Variants of an antibody Fv against an IS116/IS110/IS902 family transposase

The starting design was an antibody Fv, made of heavy-chain (HC) and light-chain (LC) variable domains, that had no reliably predicted position on its target, a bacterial transposase of the IS116/IS110/IS902 family. All structures, and every verdict on whether a mutation strengthened, weakened or maintained binding, came from computation and were not measured.

Target sequence: MRAALYMGALAAARWNPVIHAFYQRLCAVGKAKKVALTACMRKLLTLLNAMIKSRSPWEHNVASPS

Starting design: VH: QVQLQQSGPRLVRPSQTLSLTCAISGDSITKSYIEWSWIRQSPSRGLEWLGRTFYDSSWHNEYAVSVKSRITVNPDTSRNQFTLQLNSVTPEDTALYYCARSDSLGKGDAFDYWGQGTLVTVSS VL: QSALTQPASVSGSPGQSITISCTGTSSDVDRMYLVTWYQQHPDKAPKVLLYYVDRRASGVSSRFSGSKSGNTASLTISGLQAEDQADYHCSSLVNGTYVVFGGGTKLTVL

A model of the two together, with the target as the first chain:
């Protein structure tokens, strides 16, 4: 889970507009790249939970990944 | 539950400094990923974000370009509050001033808690 | 000349649906994933209705919905009620950092 989420955060920091903007801002305030990417993992998890919860009739049949 | 309580003078003379305080209860001013902003509202400009402070290993500030040369937002950890200082005010700075909280990790960075508002008039 | 443009006013009758638009510049539209909508009654602070374009805040009626098409986000209020008469504001971020608000829309329920 964590390794896959971290690799997802690397990709999202480059290609996902929300995560990219967040990553850039954290780097601009002086965070080391690794620290910024860890925060991006947490933000990405929050986004994914919101997307799953609001989009799926199967959400009531599948445990939420929070 | 989080509450934001504003205080400060409601009348300020031109060229002086506007100074407002926002006291926080139910949350810590140093809470990770929580950010503390000042926002003002006037009939001519609508809602206008002025700037924010937040703690992340140290204190950081971000200010709107329109006021960057005149604004300071100062946290006070011991009193769990933050202040707005806006220098060299003119009548165009007359507005209803709010403090507000946002969460940079979730909820779209929305301002989820607001102070009660302070109408500040800049006039001789 | 806000980076976000809203109509100054809209009106509707009880029971009808209305839509309020919030339009960004071309660069702002590419980043319009972080659109927040606020409701503001007279003498009150704004209250979050929707965030992330279409996610309702806790306790917000399902009569409020959001969408986005191109460079325009939309707030739709169905089944208009007298208490929906208020000012409505959209907001977003510029460069991931600077908060911008639309000019606001006054909704009148006739």
């Amino acid at each position: 889970m964590r390794a896959a989420l971290y690799m997802g955060a690397l990709a999202a920091a480059r290609w996902n507009p929300v995560i990219h903007a967040f990553y850039q801002r954290l780097c601009a305030v002086g965070k080391a790249k690794k620290v910024a990417l860890t925060a991006c993992m947490r933000k990405l998890l929050t986004l994914l939970n919101a997307m799953i919860k609001s989009r799926s009739p199967w959400e009531h049949n599948v445990a939420s990944p929070s | 539950q989080v509450q934001l309580q504003q205080s400060g003078p409601r009348l300020v003379r031109p060229s002086q400094t506007l100074s407002l305080t926002c006291a926080i209860s139910g949350d810590s001013i140093t809470k990770s990923y929580i950010e503390w902003s000042w926002i003002r509202q006037s009939p001519s400009r609508g809602l206008e974000w002025l700037g924010r402070t937040f703690y992340d290993s140290s204190w950081h500030n971000e200010y709107a370009v329109s006021v960057k040369s005149r604004i300071t937002v100062n946290p006070d950890t011991s009193r769990n509050q933050f202040t707005l200082q806006l220098n060299s005010v003119t009548p165009e700075d007359t507005a209803l001033y709010y403090c507000a909280r946002s969460d940079s990790l979730g909820k779209g960075d929305a301002f989820d808690y607001w102070g009660q508002g302070t109408l500040v008039t800049v006039s001789s | 000349q806000s980076a976000l443009t809203q109509p100054a006013s809209v009106s509707g009758s009880p029971g009808q649906s209305i839509t309020i638009s919030c339009t960004g510049t071309s660069s702002d539209v590419d980043r319009m994933y972080l659109v927040t909508w606020y409701q503001q009654h007279p003498d009150k602070a704004p209250k979050v209705l929707l965030y992330y374009v279409d996610r309702r805040a806790s306790g917000v009626s399902s009569r409020f919905s959001g969408s986005k098409s191109g460079n325009t986000a939309s707030l739709t209020i169905s089944g208009l009620q007298a208490e929906d008469q208020a000012d409505y504001h959209c907001s977003s971020l510029v460069n991931g950092t600077y908060v911008v608000f639309g000019g606001g829309t006054k909704l009148t329920v006739l």

Residues are numbered sequentially along each chain, not by an antibody scheme, and those without an HC or LC prefix belong to the target. Each step was compared with the parent sequence, meaning the best design up to that point.

Step 1 introduced HC L105→R in CDR-H3, replacing a leucine whose contacts could not be assigned with a long, positively charged side chain. The mutation was predicted to impair binding and was dropped. The placement of the Fv remained uncertain, so no contact could explain the result.

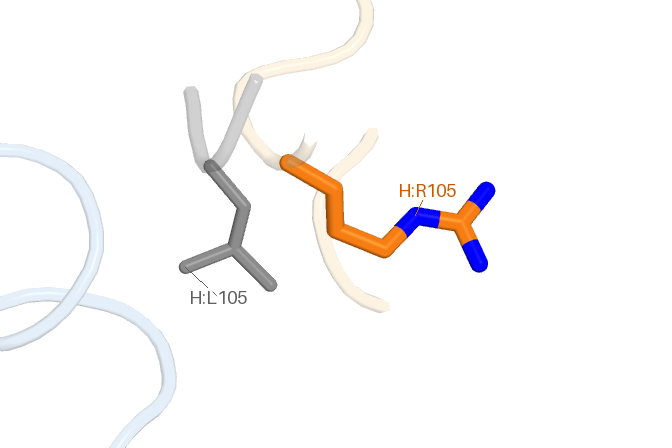
HC L105→R, with the parent overlaid on the variant's pose and no target residue near enough to draw; close-ups show old side chains in gray, new ones in orange and target residues in blue. Here and below, any dashes link polar atoms that lie close in one sampled model; the text goes by what most predictions agree on, which may be fewer bonds.

In step 2, HC L105→Y exchanged the same leucine for a larger aromatic residue. Predicted affinity decreased. The tyrosine had no dependable contacts, and added bulk at this position did not appear to help the Fv settle.

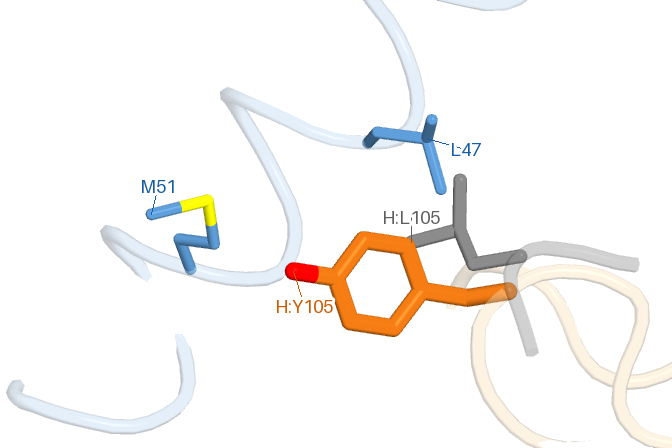
HC L105→Y near target L47 and M51, with the parent overlaid on the variant's pose.

Step 3 placed a short acidic side chain there, HC L105→D. This variant was expected to be a weaker binder, and its orientation was also unresolved. Since basic, aromatic and acidic replacements had all fallen behind leucine, the position seemed to prefer an aliphatic side chain.

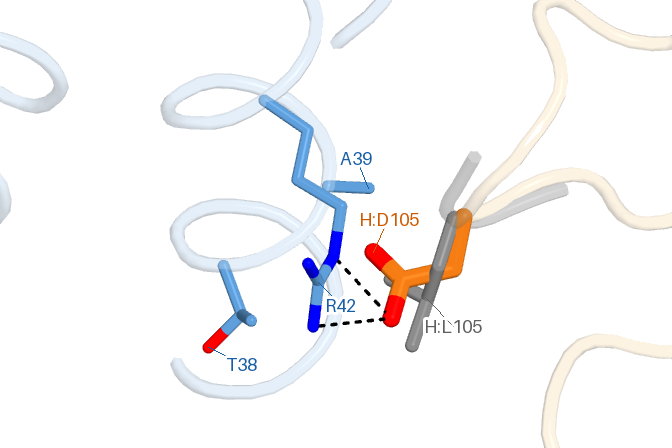
HC L105→D near target T38, A39 and R42, with the parent overlaid on the variant's pose.

Step 4 combined HC Y33→I in CDR-H1 with HC R52→Y in CDR-H2, neither original residue having a known partner. Together they were predicted to be damaging. Without a trustworthy complex, the loss of an aromatic ring at one site could not be separated from the loss of a charge at the other.

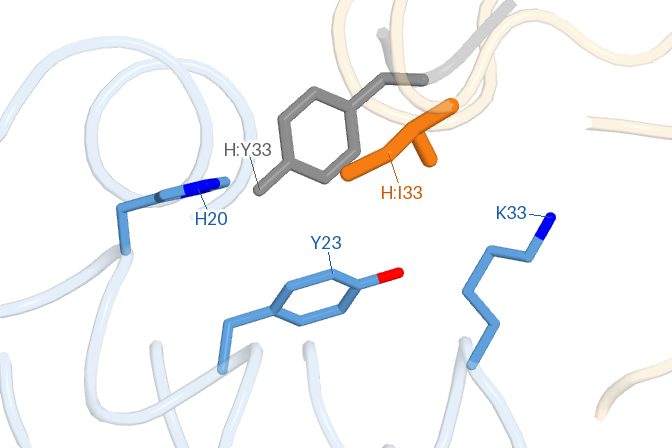
HC Y33→I near target H20, Y23 and K33, with the parent overlaid on the variant's pose.

In step 5, HC G106→W put the largest side chain in place of a CDR-H3 glycine of undetermined contacts. The variant was predicted to bind more weakly. No clear binding mode emerged, although tryptophan could plausibly have crowded the loop or restricted a backbone shape that glycine allows.

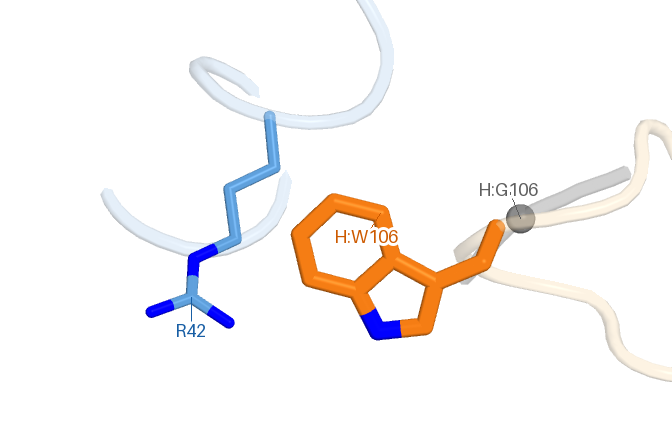
HC G106→W near target R42, with the parent overlaid on the variant's pose.

Step 6 paired HC R52→Q with LC Y33→V in CDR-L1, removing a positive charge and an aromatic ring whose partners were unknown. The pair was predicted to impair binding. The structure was too uncertain to lay the cost on either mutation.

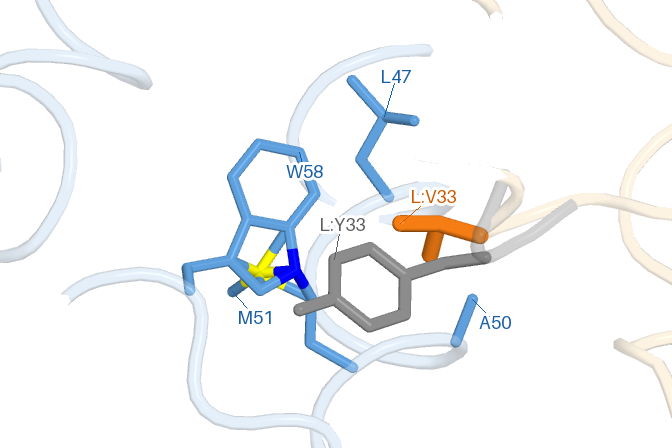
LC Y33→V near target L47, A50, M51 and W58, with the parent overlaid on the variant's pose.

Step 7 made HC F54→V, shrinking a CDR-H2 phenylalanine that had no established contacts. Predicted affinity fell, leaving the starting design as the parent sequence. Valine offers less nonpolar surface, but the model could not show whether that was the cause.

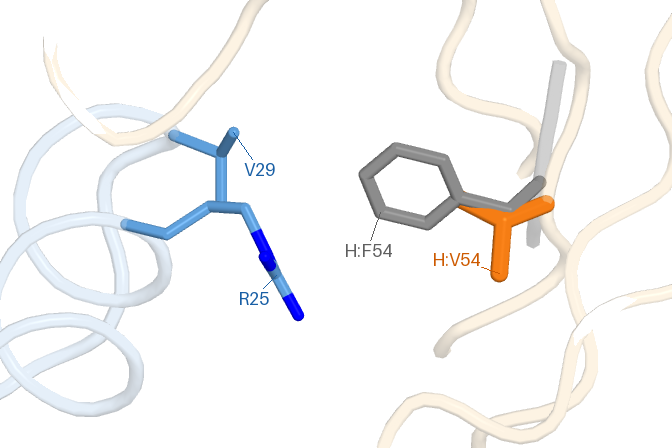
HC F54→V beside target R25 and V29.

Step 8 combined HC S104→L in CDR-H3 with LC D30→R in CDR-L1, again at positions without assignable contacts. The pair was predicted to improve binding and was carried forward. The Fv now took up a defined position, in which HC L104 lay against F22 and its backbone formed a hydrogen bond with K43, while LC R30 only grazed H20. Leucine may have supplied a nonpolar anchor on the target's helical surface, although this step isolated neither mutation.

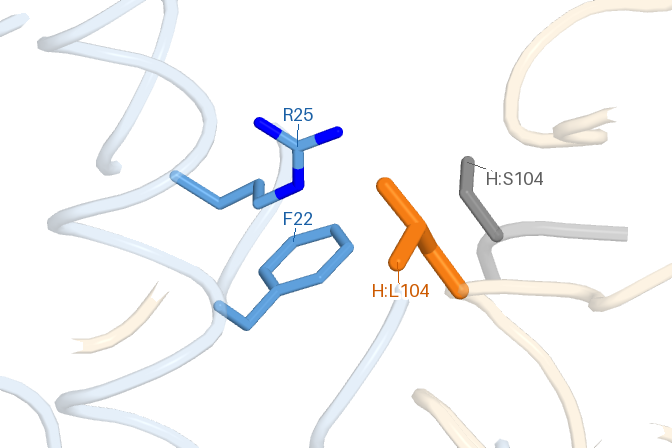
HC S104→L beside target F22 and R25.

In step 9, HC L105→G removed a side chain that now rested against F22, R42 and K43, from a residue whose backbone also hydrogen-bonded to K43. Predicted affinity decreased sharply, and the Fv lost its defined position. Leucine probably filled the space between the phenylalanine ring and the aliphatic stems of the two basic residues. Glycine would leave that space empty and loosen the loop.

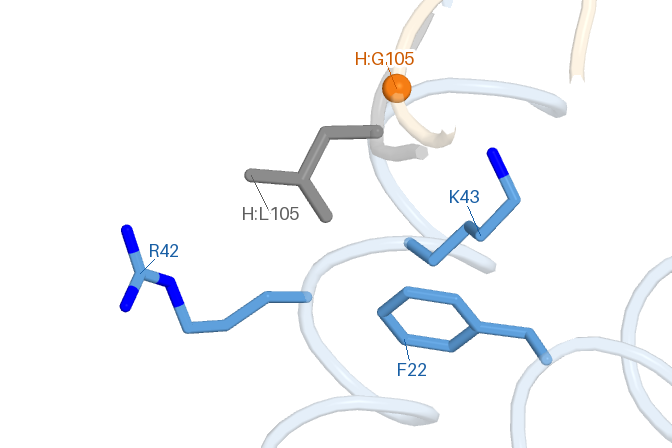
HC L105→G beside target F22, R42 and K43.

Step 10 joined HC D56→K in CDR-H2 to LC R55→L in CDR-L2. The aspartate had formed a salt bridge with K31, and the arginine had leaned on L47 and hydrogen-bonded to its backbone. The double mutant was expected to be a much weaker binder, and it could not be placed reliably. A lysine facing K31 would turn attraction into repulsion, which was a plausible cause, but this step alone could not divide the effect between the mutations.

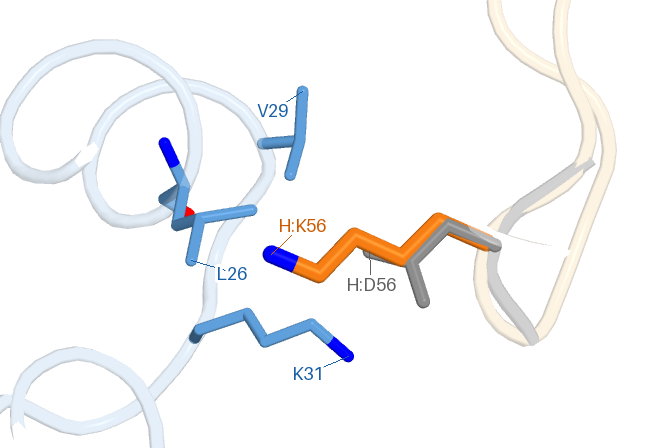
HC D56→K near target L26, V29 and K31, with the variant overlaid on the parent's pose.

Step 11 made LC R30→G, removing the arginine that had brushed H20. The mutation was predicted to be advantageous and entered the parent sequence. Glycine made no persistent contact with the target, and elsewhere HC F54 lost its contact with R25, so the contacts did not explain the gain. Arginine was evidently dispensable here, which pointed indirectly to HC L104 as the useful part of step 8.

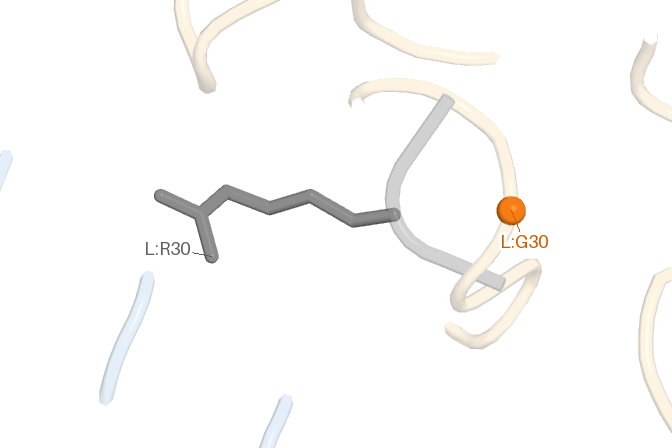
LC R30→G, with the parent overlaid on the variant's pose and no target residue near enough to draw.

In step 12, LC Y52→F took the hydroxyl from a CDR-L2 tyrosine that sat among V18, K43 and L47 and hydrogen-bonded to K43. The variant was predicted to bind far more weakly, and its orientation became uncertain. Because phenylalanine keeps the ring, the likeliest cause was the lost hydrogen bond. A lysine partly enclosed by an interface generally needs polar partners to replace the water it gives up.

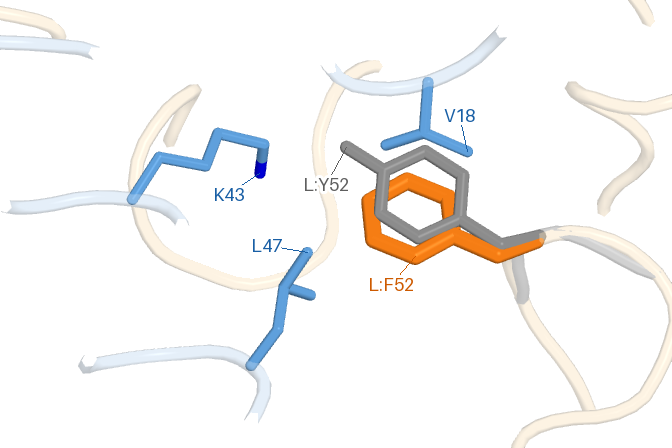
LC Y52→F near target V18, K43 and L47, with the variant overlaid on the parent's pose.

Step 13 applied HC L105→R to the current parent sequence, in which the leucine touched F22, R42 and K43 and kept its backbone hydrogen bond to K43. The mutation was predicted to be severely damaging, and no dependable complex remained. Arginine would bring a positive charge next to two basic residues while giving up a compact nonpolar fit. The loss of that fit could also account for the results with tyrosine, aspartate and glycine.

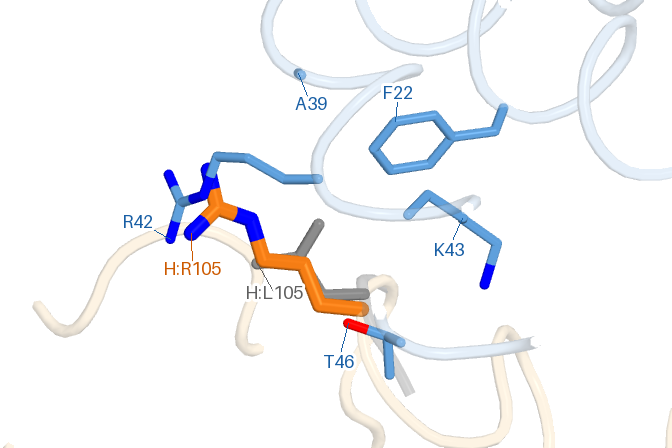
HC L105→R near target F22, A39, R42, K43 and T46, with the variant overlaid on the parent's pose.

Step 14 introduced HC Y33→R at a CDR-H1 tyrosine nestled against F22, L26, K31 and A39. Predicted affinity dropped steeply, and the new contacts could not be determined. This largely nonpolar patch probably suited a broad ring better than a flexible cation, which K31 might also have repelled.

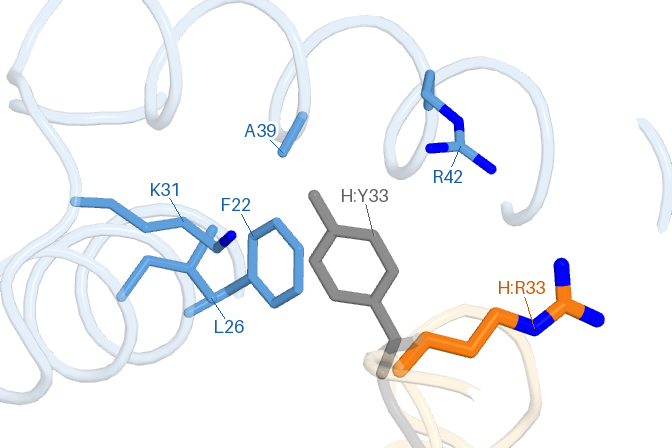
HC Y33→R near target F22, L26, K31, A39 and R42, with the variant overlaid on the parent's pose.

In step 15, LC Y33→L replaced the CDR-L1 tyrosine that lay against P17. The mutation was predicted to impair binding and was not kept. Leucine held no lasting contact with the target. Instead, LC M32 reached P17 and H20, LC L34 gained P17 but left A21, and LC R55 no longer rested on L47. Aromatic rings stack well on proline, and the rearranged contacts apparently did not make up for that pairing.

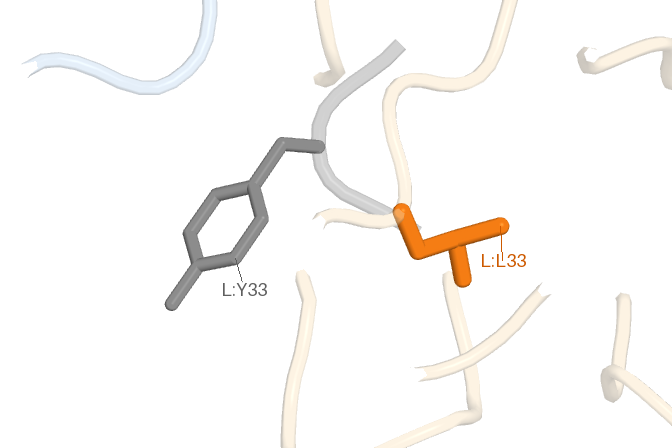
LC Y33→L, with the parent overlaid on the variant's pose and no target residue near enough to draw.

Step 16 made LC R55→L alone, replacing the arginine that touched L47 and hydrogen-bonded to its backbone. The variant was predicted to bind more tightly and became the parent sequence. Leucine settled against A50 and M51, and the neighboring LC R56 gained a hydrogen bond to the backbone of S54. A nonpolar side chain probably matched this stretch of helix better. The result also implicated HC D56→K in the loss at step 10, although the two parent sequences differed at LC position 30.

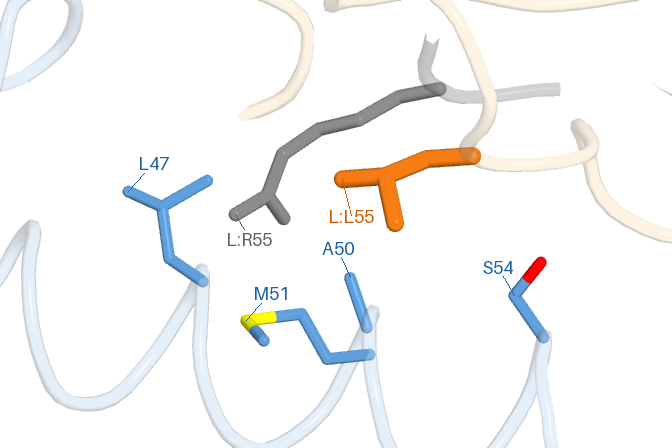
LC R55→L beside target L47, A50, M51 and S54.

Step 17 introduced HC L104→D, where leucine contacted F22 and R25 and bonded to K43 through its backbone. Predicted affinity decreased, so leucine was retained. Aspartate preserved the backbone hydrogen bond and still touched F22, but it lost the contact with R25 and formed no salt bridge in its place. The position therefore seemed to reward nonpolar coverage more than a charge opposite to that of the nearby arginine.

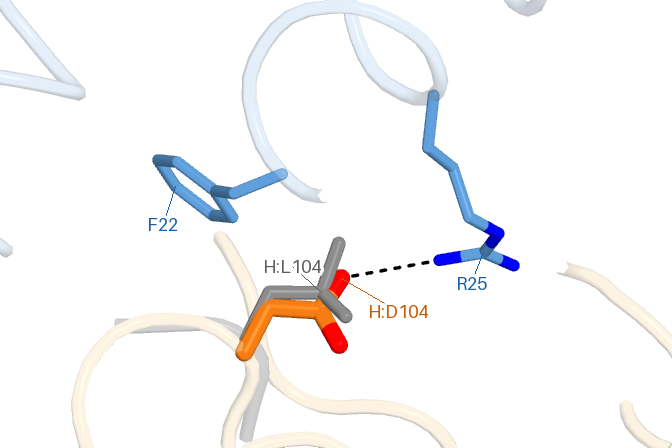
HC L104→D beside target F22 and R25.

The best design overall was the variant from step 16, which differed from the start by HC S104→L, LC D30→G and LC R55→L. It was expected to be a far stronger binder than the starting design, and its interface was modelled with moderate confidence.

Final design: VH: QVQLQQSGPRLVRPSQTLSLTCAISGDSITKSYIEWSWIRQSPSRGLEWLGRTFYDSSWHNEYAVSVKSRITVNPDTSRNQFTLQLNSVTPEDTALYYCARSDLLGKGDAFDYWGQGTLVTVSS VL: QSALTQPASVSGSPGQSITISCTGTSSDVGRMYLVTWYQQHPDKAPKVLLYYVDLRASGVSSRFSGSKSGNTASLTISGLQAEDQADYHCSSLVNGTYVVFGGGTKLTVL

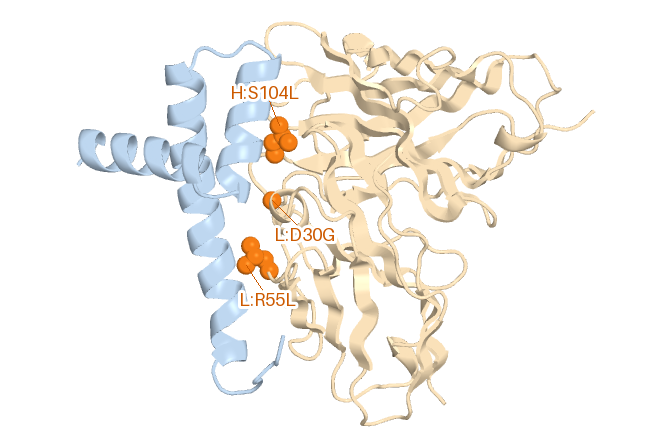
The whole final complex, with the target in pale blue, the binder in pale orange and the side chains that differ from the start as orange spheres.

Taken together, the predictions favored a binder that covered the target's helical face around F22 with nonpolar side chains. Leucines at HC 104 and HC 105 and tyrosine at HC 33 converged on that ring. The light chain extended the coverage with a tyrosine at LC 33 against P17 and a leucine at LC 55 against A50 and M51. LC L34 also contacted V18 and A21 but was never varied.

The favored polar groups met the target's basic residues. K43 received hydrogen bonds from LC Y52, whose hydroxyl appeared essential, and from the backbone of HC L104 and HC G106 in the final complex. An acidic side chain at HC 56 paired with K31, close to where the ring of HC F54 lay against R25 and V29. HC E35 and HC E62 formed salt bridges with R25, although their contributions were untested. HC R52 sat near the like charge of R25, but it was replaced only in double mutants, both predicted to be weaker, so its role remained open.

The predictions argued against positive charge at HC 33, HC 105 and probably HC 56, against aspartate at either CDR-H3 leucine, and against removing the HC 105 side chain or making it aromatic. They also disfavored a bulky residue at HC 106, smaller aliphatic replacements for the rings at HC 54 and LC 33, and loss of the hydroxyl at LC 52.